The binder covers a patch of a conjugal transfer protein where a helical face meets neighbouring loops and strands, mixing greasy side chains with acidic and basic ones. It is an antibody Fv, with residues numbered sequentially along each chain.

The target sequence: MEDKQILLDNISKVHTTEMGIDRIKKNLKLNTNDVVEFCKNKILDKNCNIYKQGKNWYCEIDNIKITINSYSYTIITAHLIK

The starting Fv: VH: QVQLQESGAEVMKPGASVKISCKATGYILLFFAHEWVKQRPGHGLEWIGEIRPFTGTTYYNEKFKGKATFTADTSSNTAYMQLSSLTSEDSAVYYCARGTRQGLYWGQGTTLTVSS VL: DIELTQSPATLSVTPGDSVSLSCRASQSVENLLHWYQQKSHESPRLLIKYATRLESGIPSRFSGSGSGTDFTLSINSVETEDFGMYFCQQNYSDPETFGGGTKLEIK

Co-folded model of the target and the binder:
Amino acid sequence: MEDKQILLDNISKVHTTEMGIDRIKKNLKLNTNDVVEFCKNKILDKNCNIYKQGKNWYCEIDNIKITINSYSYTIITAHLIK
Amino acid sequence: QVQLQESGAEVMKPGASVKISCKATGYILLFFAHEWVKQRPGHGLEWIGEIRPFTGTTYYNEKFKGKATFTADTSSNTAYMQLSSLTSEDSAVYYCARGTRQGLYWGQGTTLTVSS
Amino acid sequence: DIELTQSPATLSVTPGDSVSLSCRASQSVENLLHWYQQKSHESPRLLIKYATRLESGIPSRFSGSGSGTDFTLSINSVETEDFGMYFCQQNYSDPETFGGGTKLEIK
């Protein structure tokens, strides 16, 4: 099974901390607290480039980079590229 | 429940323009790509293209460049497709769809009839 | 463009029969192939996603198999509400493309 398929098959486990919600909302300039659902749905976008480096998944889509710990499925951060 | 509601059927004259709306209910437009598909007998289903409302980025099938223009209004949770310079070849059912890696969830379709 | 070829064009069956519908891609689409049912005067309905995964709310008599270039939709014990058109779709490469469809009709 490809590394990206492991994340996609386990997308329901993706979560973040309360401080992570605030950081992601600010970083992505979102008007909603549903930042985990936003990130999950961006990861599921057909154009999302998903790769693993070290302990983390990296997901790049729509000028966004999402970083997820591969053991806990915790969104560490998400930010705009450029 | 998740729904895409398209504007109603249109009868138009050649040379006119039309704007078809696709209102999303039960989900946030910003989260997804929105795709447009043309269906008419003898031509099957044709992907027109898509819009990603978060960036406003659009992708068009080369066949429809110059014909179709996509926009999105996140405040009204609605995607739009404008078709310009209408001809009888544009008579079709037009679907909007929410797209992910997991395939398409379709609106009810908008029938467009272009007649002189 | 990736061409999707569906066969047969028409399947005539009696309710209770089991059937298989084929979709062949002109190049690999990995598992990014999806199956839809379209009844007369309705929009398409998603049946199978990622070639093999049953969509929520779809009866278990539907199943999908295959990867890469060769894909199959199977219906175990066809019911009267199953008659209609069936399309495959790839979203692996732009432009997205659809098969020409298989009509499932009553014998």

All structures and binding effects described here come from computation, not laboratory measurement. Each design is built on the best so far, the incumbent, and compared with it.

## Light-chain position 94

Light-chain Asp94, in CDR-L3, forms a salt bridge with the target's Lys46. Could D94N boost predicted binding?

Yes, it likely does. Asparagine trades the salt bridge for a hydrogen bond to the same lysine. Heavy-chain Glu50 and light-chain Glu96 already pair with Lys46, so a neutral partner may ease the crowding of negative charge. This design becomes the incumbent.

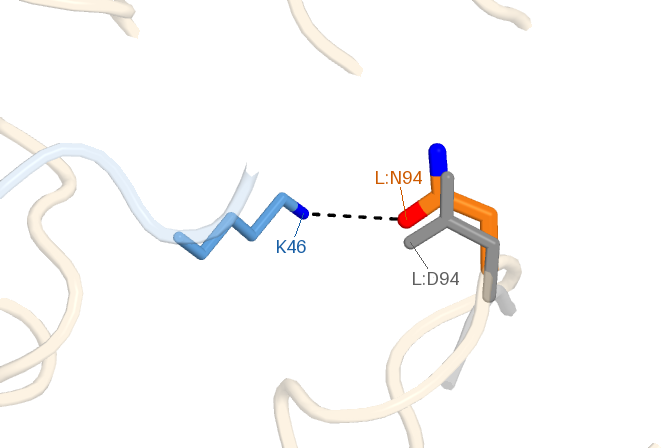
Light-chain D94N beside target Lys46, with the old side chain gray, the new one orange and target residues blue. Dashes in these pictures mark polar contacts in a single prediction; a bond that most other predictions lack is treated as absent in the text.

## Heavy-chain position 52

Heavy-chain Arg52, in CDR-H2, pairs with the target's Asp45 and rests against Asn47, close to the like charge of Lys46. Is complex formation favoured or disfavoured by R52K?

Disfavoured, in the prediction. Lysine bridges target Asp45 and Asp62 and hydrogen-bonds to Asn47, but heavy-chain Leu30 loses its hold on target Phe38 and Lys42. Charge alone seems insufficient: arginine's broad, flat tip may seat the binder better.

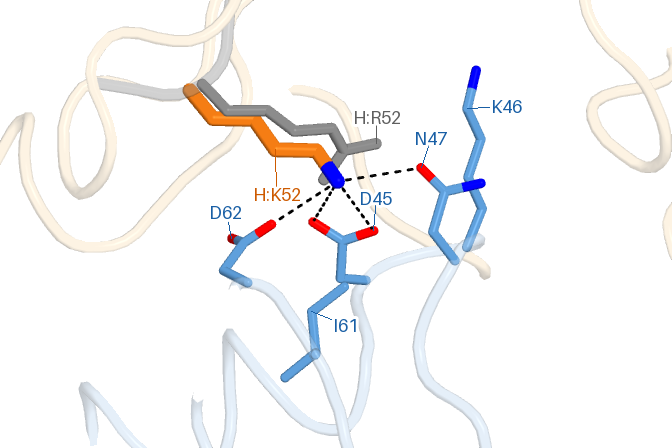
Heavy-chain R52K with target Asp45, Lys46, Asn47 and Asp62.

## Light-chain position 30

Light-chain Glu30, in CDR-L1, has no stable contact with the target. Which better describes the E30N design: a stronger predicted binder than the incumbent, or a weaker one?

A much weaker one. Asparagine makes no lasting contact either, so the contacts leave this result unexplained. Glu30 stays.

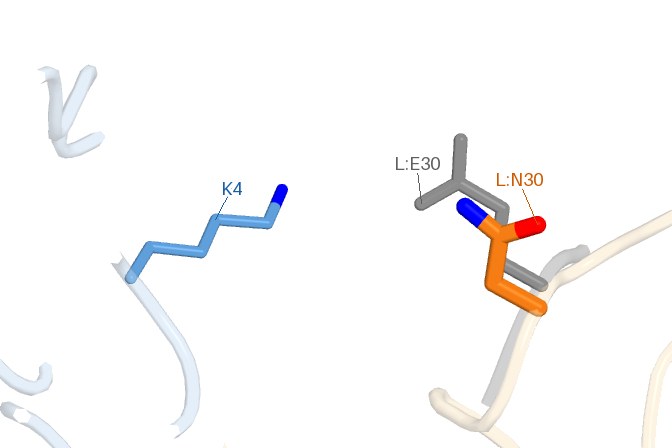
Light-chain E30N with target Lys4.

## Light-chain position 96

Light-chain Glu96, in CDR-L3, makes a salt bridge with target Lys46. Does the E96Y design retain less predicted affinity than the incumbent?

Yes, far less. The model finds no convincing placement for it on the target. Tyrosine removes a charge partner for the lysine and adds a bulky ring, and either change could be responsible.

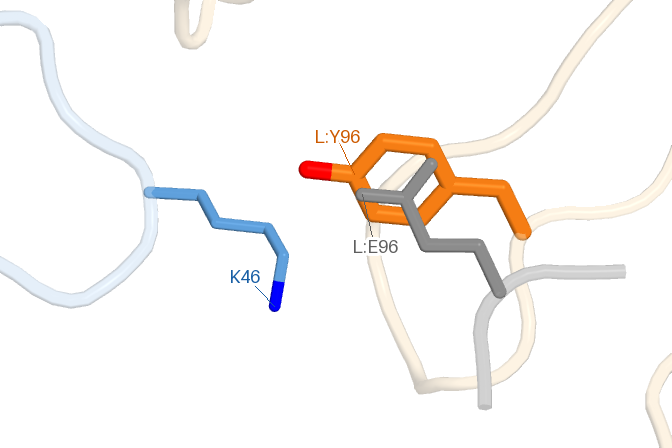
Light-chain E96Y with target Lys46.

## Heavy-chain position 55

Heavy-chain Thr55, in CDR-H2, lies against target Asp62. Would the T55K design be preferred over the incumbent for engaging the target?

No, the incumbent is predicted to bind far better. Lysine still touches Asp62 but forms no salt bridge. Heavy-chain Leu30 also loses its backbone hydrogen bond to target Lys42, and heavy-chain Phe31 slips off target Asp34. The long side chain may shift the binder without earning a charge pair in return.

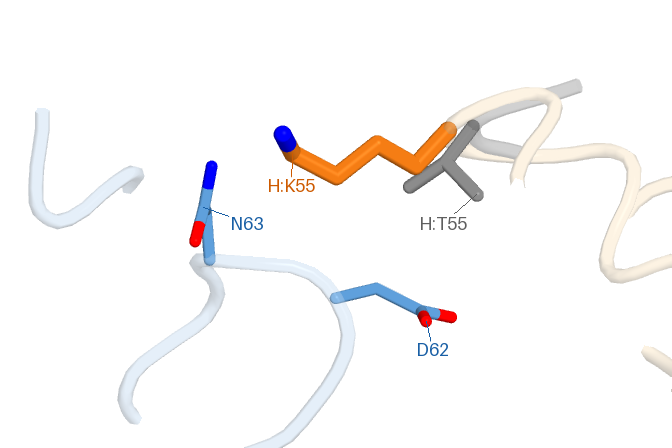
Heavy-chain T55K with target Asp62 and Asn63.

## Heavy-chain position 30

Heavy-chain Leu30, in CDR-H1, presses on target Phe38 while its backbone hydrogen-bonds to Lys42. Is predicted binding worse or better with L30I?

Better, by a large margin. Isoleucine keeps both interactions. Elsewhere, heavy-chain Ile28 gains contact with target Thr32 and heavy-chain Thr100 with Leu44, although heavy-chain Phe54 leaves Lys42. Isoleucine branches closer to the backbone, which may settle the loop into a better fit. This design becomes the incumbent.

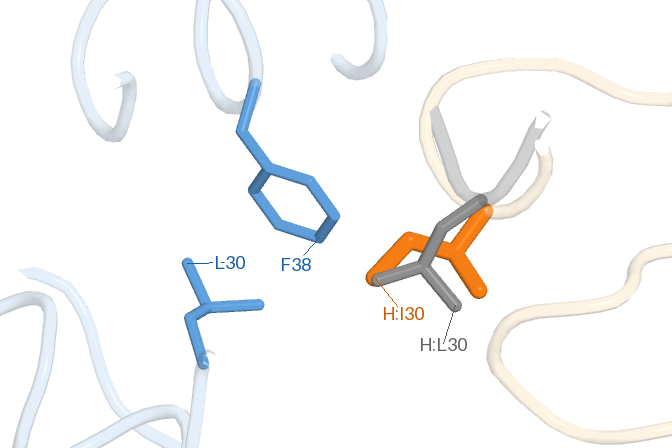
Heavy-chain L30I with target Leu30 and Phe38.

## Heavy-chain position 52 again

In the incumbent, heavy-chain Arg52 bridges both Asp45 and Asp62 of the target and touches Asn47. Could R52P boost predicted binding?

No, it likely reduces binding sharply, and no reliable bound arrangement emerges. Proline cannot supply either salt bridge, and its ring may distort CDR-H2. Together with the lysine result, this suggests the site needs arginine's shape as well as its charge.

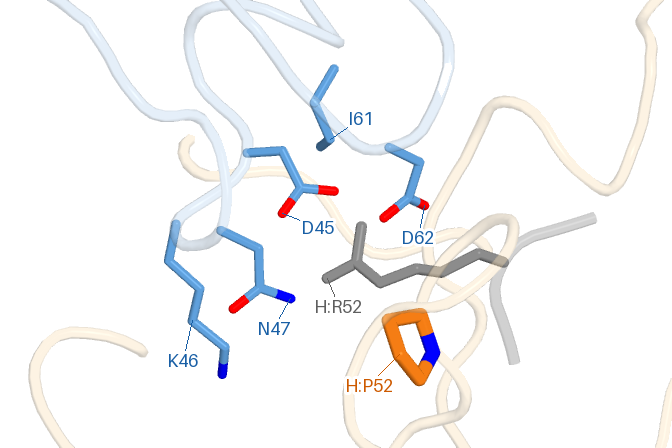
Heavy-chain R52P with target Asp45, Lys46, Asn47 and Asp62.

## Heavy-chain position 31

Heavy-chain Phe31, in CDR-H1, spreads across target Thr32, Asp34, Glu37 and Phe38. Is complex formation favoured or disfavoured by F31L?

Strongly disfavoured, according to the model, which cannot place this design with confidence. Leucine is hydrophobic too, but probably lacks the broad, flat face needed to cover this stretch.

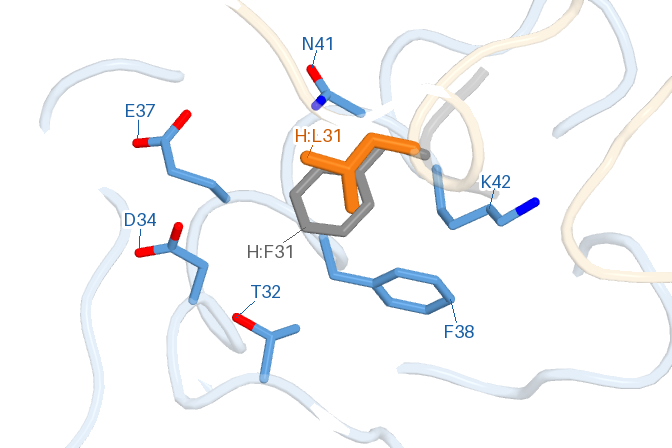
Heavy-chain F31L with target Thr32, Asp34, Glu37 and Phe38.

## Heavy-chain 30 and light-chain 96

Heavy-chain Ile30 holds target Phe38 and Lys42, while light-chain Glu96 pairs with Lys46. Is heavy-chain I30H + light-chain E96M a stronger predicted binder than the incumbent, or a weaker one?

A far weaker one, with no dependable pose. Histidine brings a polar ring to a greasy contact, and methionine cannot form a salt bridge. The blame cannot be divided, though both replacements of Glu96 remove its charge and accompany a large predicted loss.

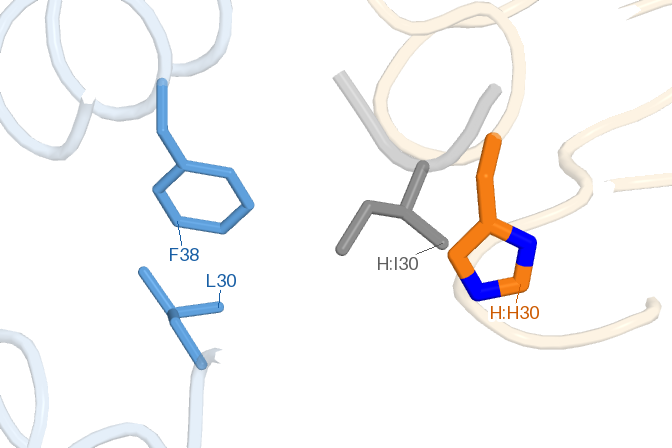
Heavy-chain I30H with target Leu30 and Phe38.

## Heavy-chain positions 30 and 31

Heavy-chain Ile30 and Phe31 both lean on target Phe38, and Phe31 also reaches Thr32, Asp34 and Glu37. Does heavy-chain I30K + F31Y retain less predicted affinity than the incumbent?

Yes, much less. The new lysine finds no steady partner. The tyrosine touches target Leu30, Thr32 and Phe38 and hydrogen-bonds to the backbone of Asn31, but leaves Asp34 and Glu37. Heavy-chain Thr100 loses target Leu44, and new contacts around Lys46 and Asn47 do not compensate. Added polarity may displace CDR-H1, but neither edit is tested alone.

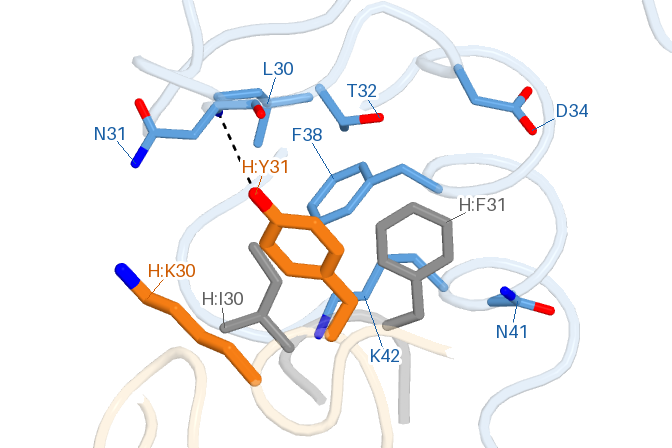
Heavy-chain I30K + F31Y with target Leu30, Asn31, Thr32, Asp34 and Phe38.

## Heavy-chain positions 54 and 102

Heavy-chain Phe54, in CDR-H2, nestles against target Phe38, Ile64 and Leu80, and heavy-chain Gln102, in CDR-H3, touches Leu44. Would F54Y + Q102E be preferred over the incumbent for engaging the target?

Yes, it is predicted to bind better. Tyrosine keeps the hydrophobic contacts and adds a hydrogen bond to the backbone of target Leu28, while glutamate still touches Leu44. The new bond is a plausible reason, but the edits arrive together and neither can claim the credit. Both pass into the new incumbent.

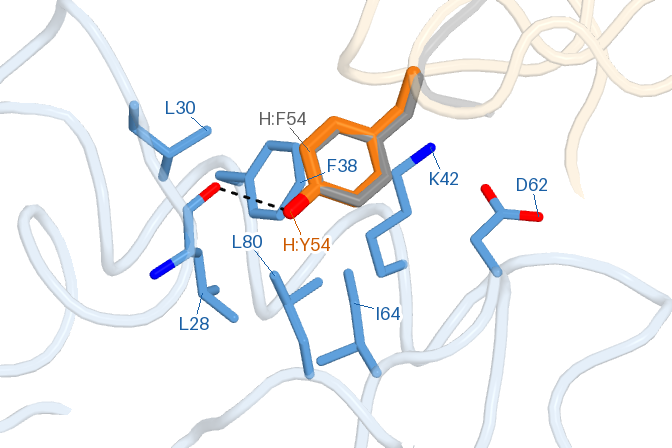
Heavy-chain F54Y with target Leu28, Phe38, Ile64 and Leu80.

## Heavy-chain position 100

Heavy-chain Thr100, in CDR-H3, sits against target Leu44. Is predicted binding worse or better with T100S?

Neither; it is about unchanged. Serine only grazes target Leu44 and Lys46, so threonine's extra methyl group seems to matter little, perhaps because heavy-chain Arg101 and Glu102 also cover Leu44. The incumbent keeps Thr100.

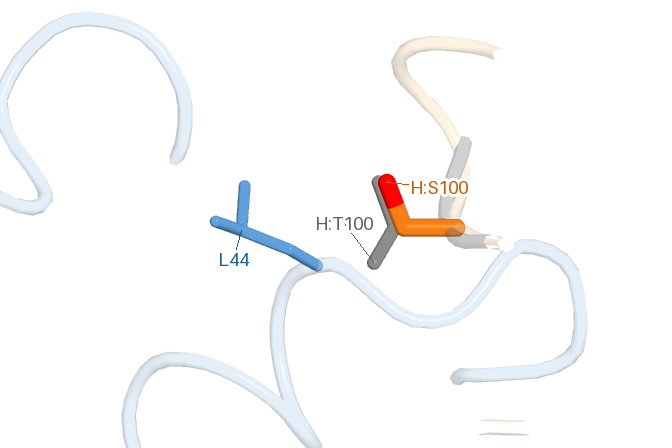
Heavy-chain T100S with target Leu44.

## Light-chain position 53

Light-chain Arg53, in CDR-L2, forms a salt bridge with target Asp9. Could R53K boost predicted binding?

No, binding likely stays level. Lysine makes no persistent contact, so the bridge appears dispensable, as charge pairs exposed to water often are. Arg53 remains.

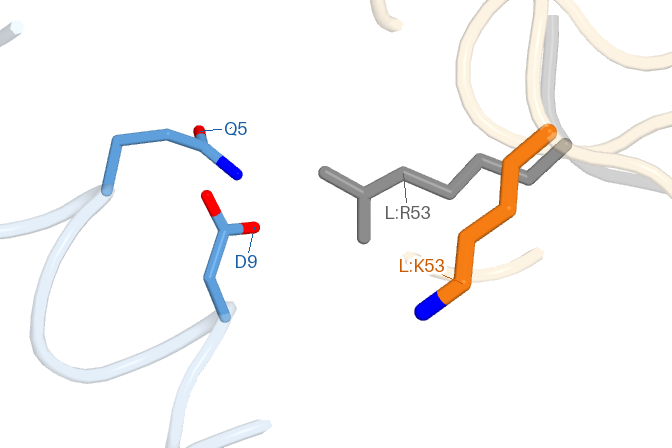
Light-chain R53K with target Gln5 and Asp9.

## Heavy-chain position 59

Heavy-chain Tyr59, in CDR-H2, just brushes target Asn47. Is complex formation favoured or disfavoured by Y59N?

Neither; the prediction hardly moves. Asparagine has no regular contact with the target, and the ring it replaces probably contributes little. The incumbent stands.

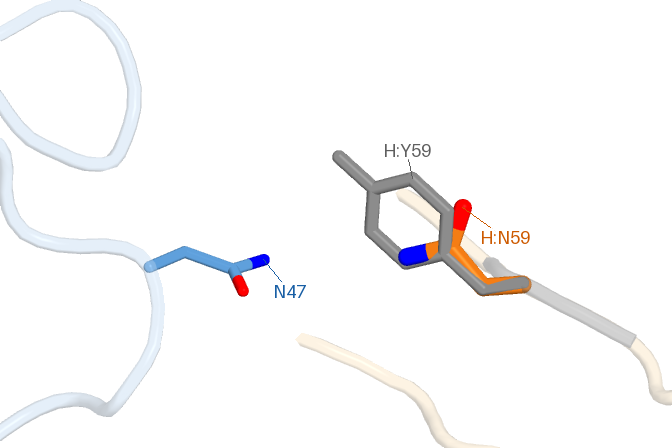
Heavy-chain Y59N with target Asn47.

## Heavy-chain 54 and light-chain 94

Heavy-chain Tyr54 bonds to the backbone of target Leu28 and lies against Phe38, Ile64 and Leu80. Light-chain Asn94 hydrogen-bonds to target Lys46. Which better describes heavy-chain Y54W + light-chain N94Q: a stronger predicted binder than the incumbent, or a weaker one?

A much weaker one. Tryptophan keeps target Phe38 but exchanges its other partners for Leu30, Lys42 and Asp62, and glutamine lets go of Lys46. Heavy-chain Ile30 loses target Phe38 and Lys42, and heavy-chain Arg52 loses Asn47, while a few contacts appear elsewhere. The larger ring may push the binder out of register, though the glutamine could also be at fault.

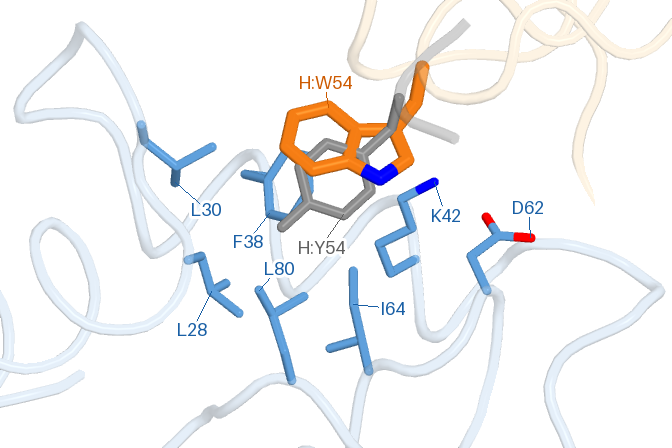
Heavy-chain Y54W with target Leu28, Leu30, Phe38, Lys42, Asp62, Ile64 and Leu80.

## Heavy-chain position 101

Heavy-chain Arg101, in CDR-H3, lies along target Leu8, Leu44 and Lys46, near the like charge of Lys4. It hydrogen-bonds to the backbone of Asp45 and Cys48, and its own backbone bonds to that of Leu44. Does the R101Q design retain less predicted affinity than the incumbent?

Yes, it retains less. Glutamine preserves the packing and bonds to the backbone of target Ile43, Leu44 and Asp45, but misses Cys48, and heavy-chain Glu102 loses Leu44. Arginine's longer reach probably outweighs any repulsion from Lys4.

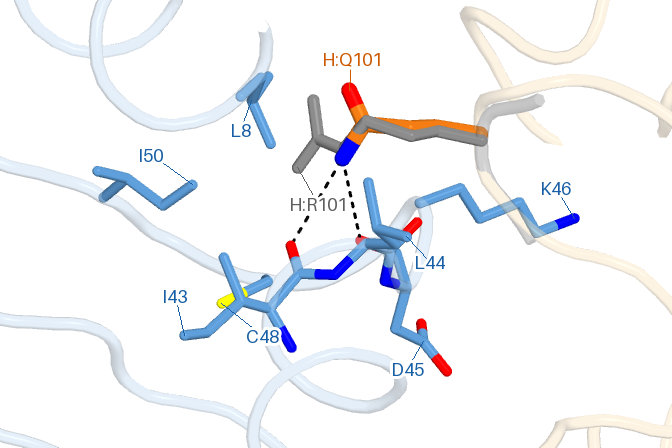
Heavy-chain R101Q with target Leu8, Ile43, Leu44, Asp45, Lys46 and Cys48.

## What this target wants

The best design carries light-chain D94N and heavy-chain L30I + F54Y + Q102E. It has a confidently modelled interface and is predicted to bind far better than the starting Fv.

Its sequence: VH: QVQLQESGAEVMKPGASVKISCKATGYILIFFAHEWVKQRPGHGLEWIGEIRPYTGTTYYNEKFKGKATFTADTSSNTAYMQLSSLTSEDSAVYYCARGTREGLYWGQGTTLTVSS VL: DIELTQSPATLSVTPGDSVSLSCRASQSVENLLHWYQQKSHESPRLLIKYATRLESGIPSRFSGSGSGTDFTLSINSVETEDFGMYFCQQNYSNPETFGGGTKLEIK

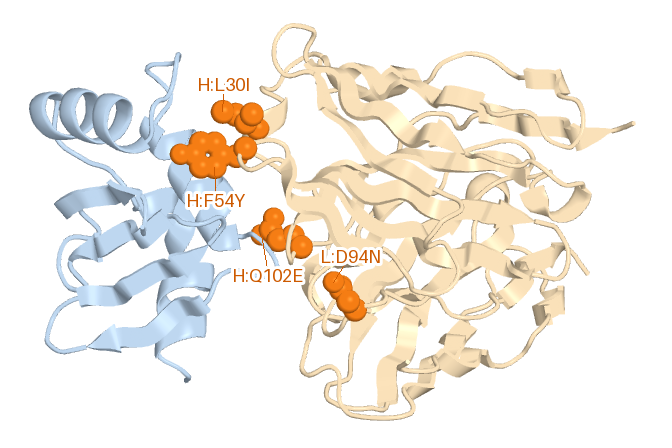
The whole final complex, with the target pale blue, the binder pale orange and side chains that differ from the start as orange spheres.

The predictions favour a close hydrophobic fit around target Phe38, supplied by heavy-chain Ile30, Phe31 and Tyr54, whose hydroxyl can also reach the backbone of Leu28. Along the target's Asp45 to Cys48 loop, they favour arginine at heavy-chain 52 to bridge Asp45 and Asp62, and at heavy-chain 101 to bond with the backbone. Target Lys46 is best served by light-chain Glu96 and a neutral Asn94, alongside heavy-chain Glu50, which is never varied.

Heavy-chain 59 and 100 and light-chain 53 tolerate the edits tried. The predictions argue against replacing the heavy-chain arginines at 52 and 101, shrinking heavy-chain Phe31, putting lysine at heavy-chain 55, or removing the acid at light-chain 96 or, for unclear reasons, light-chain 30. On the weaker evidence of paired edits, they also discourage polar side chains at heavy-chain 30 and 31, tryptophan at heavy-chain 54 and glutamine at light-chain 94.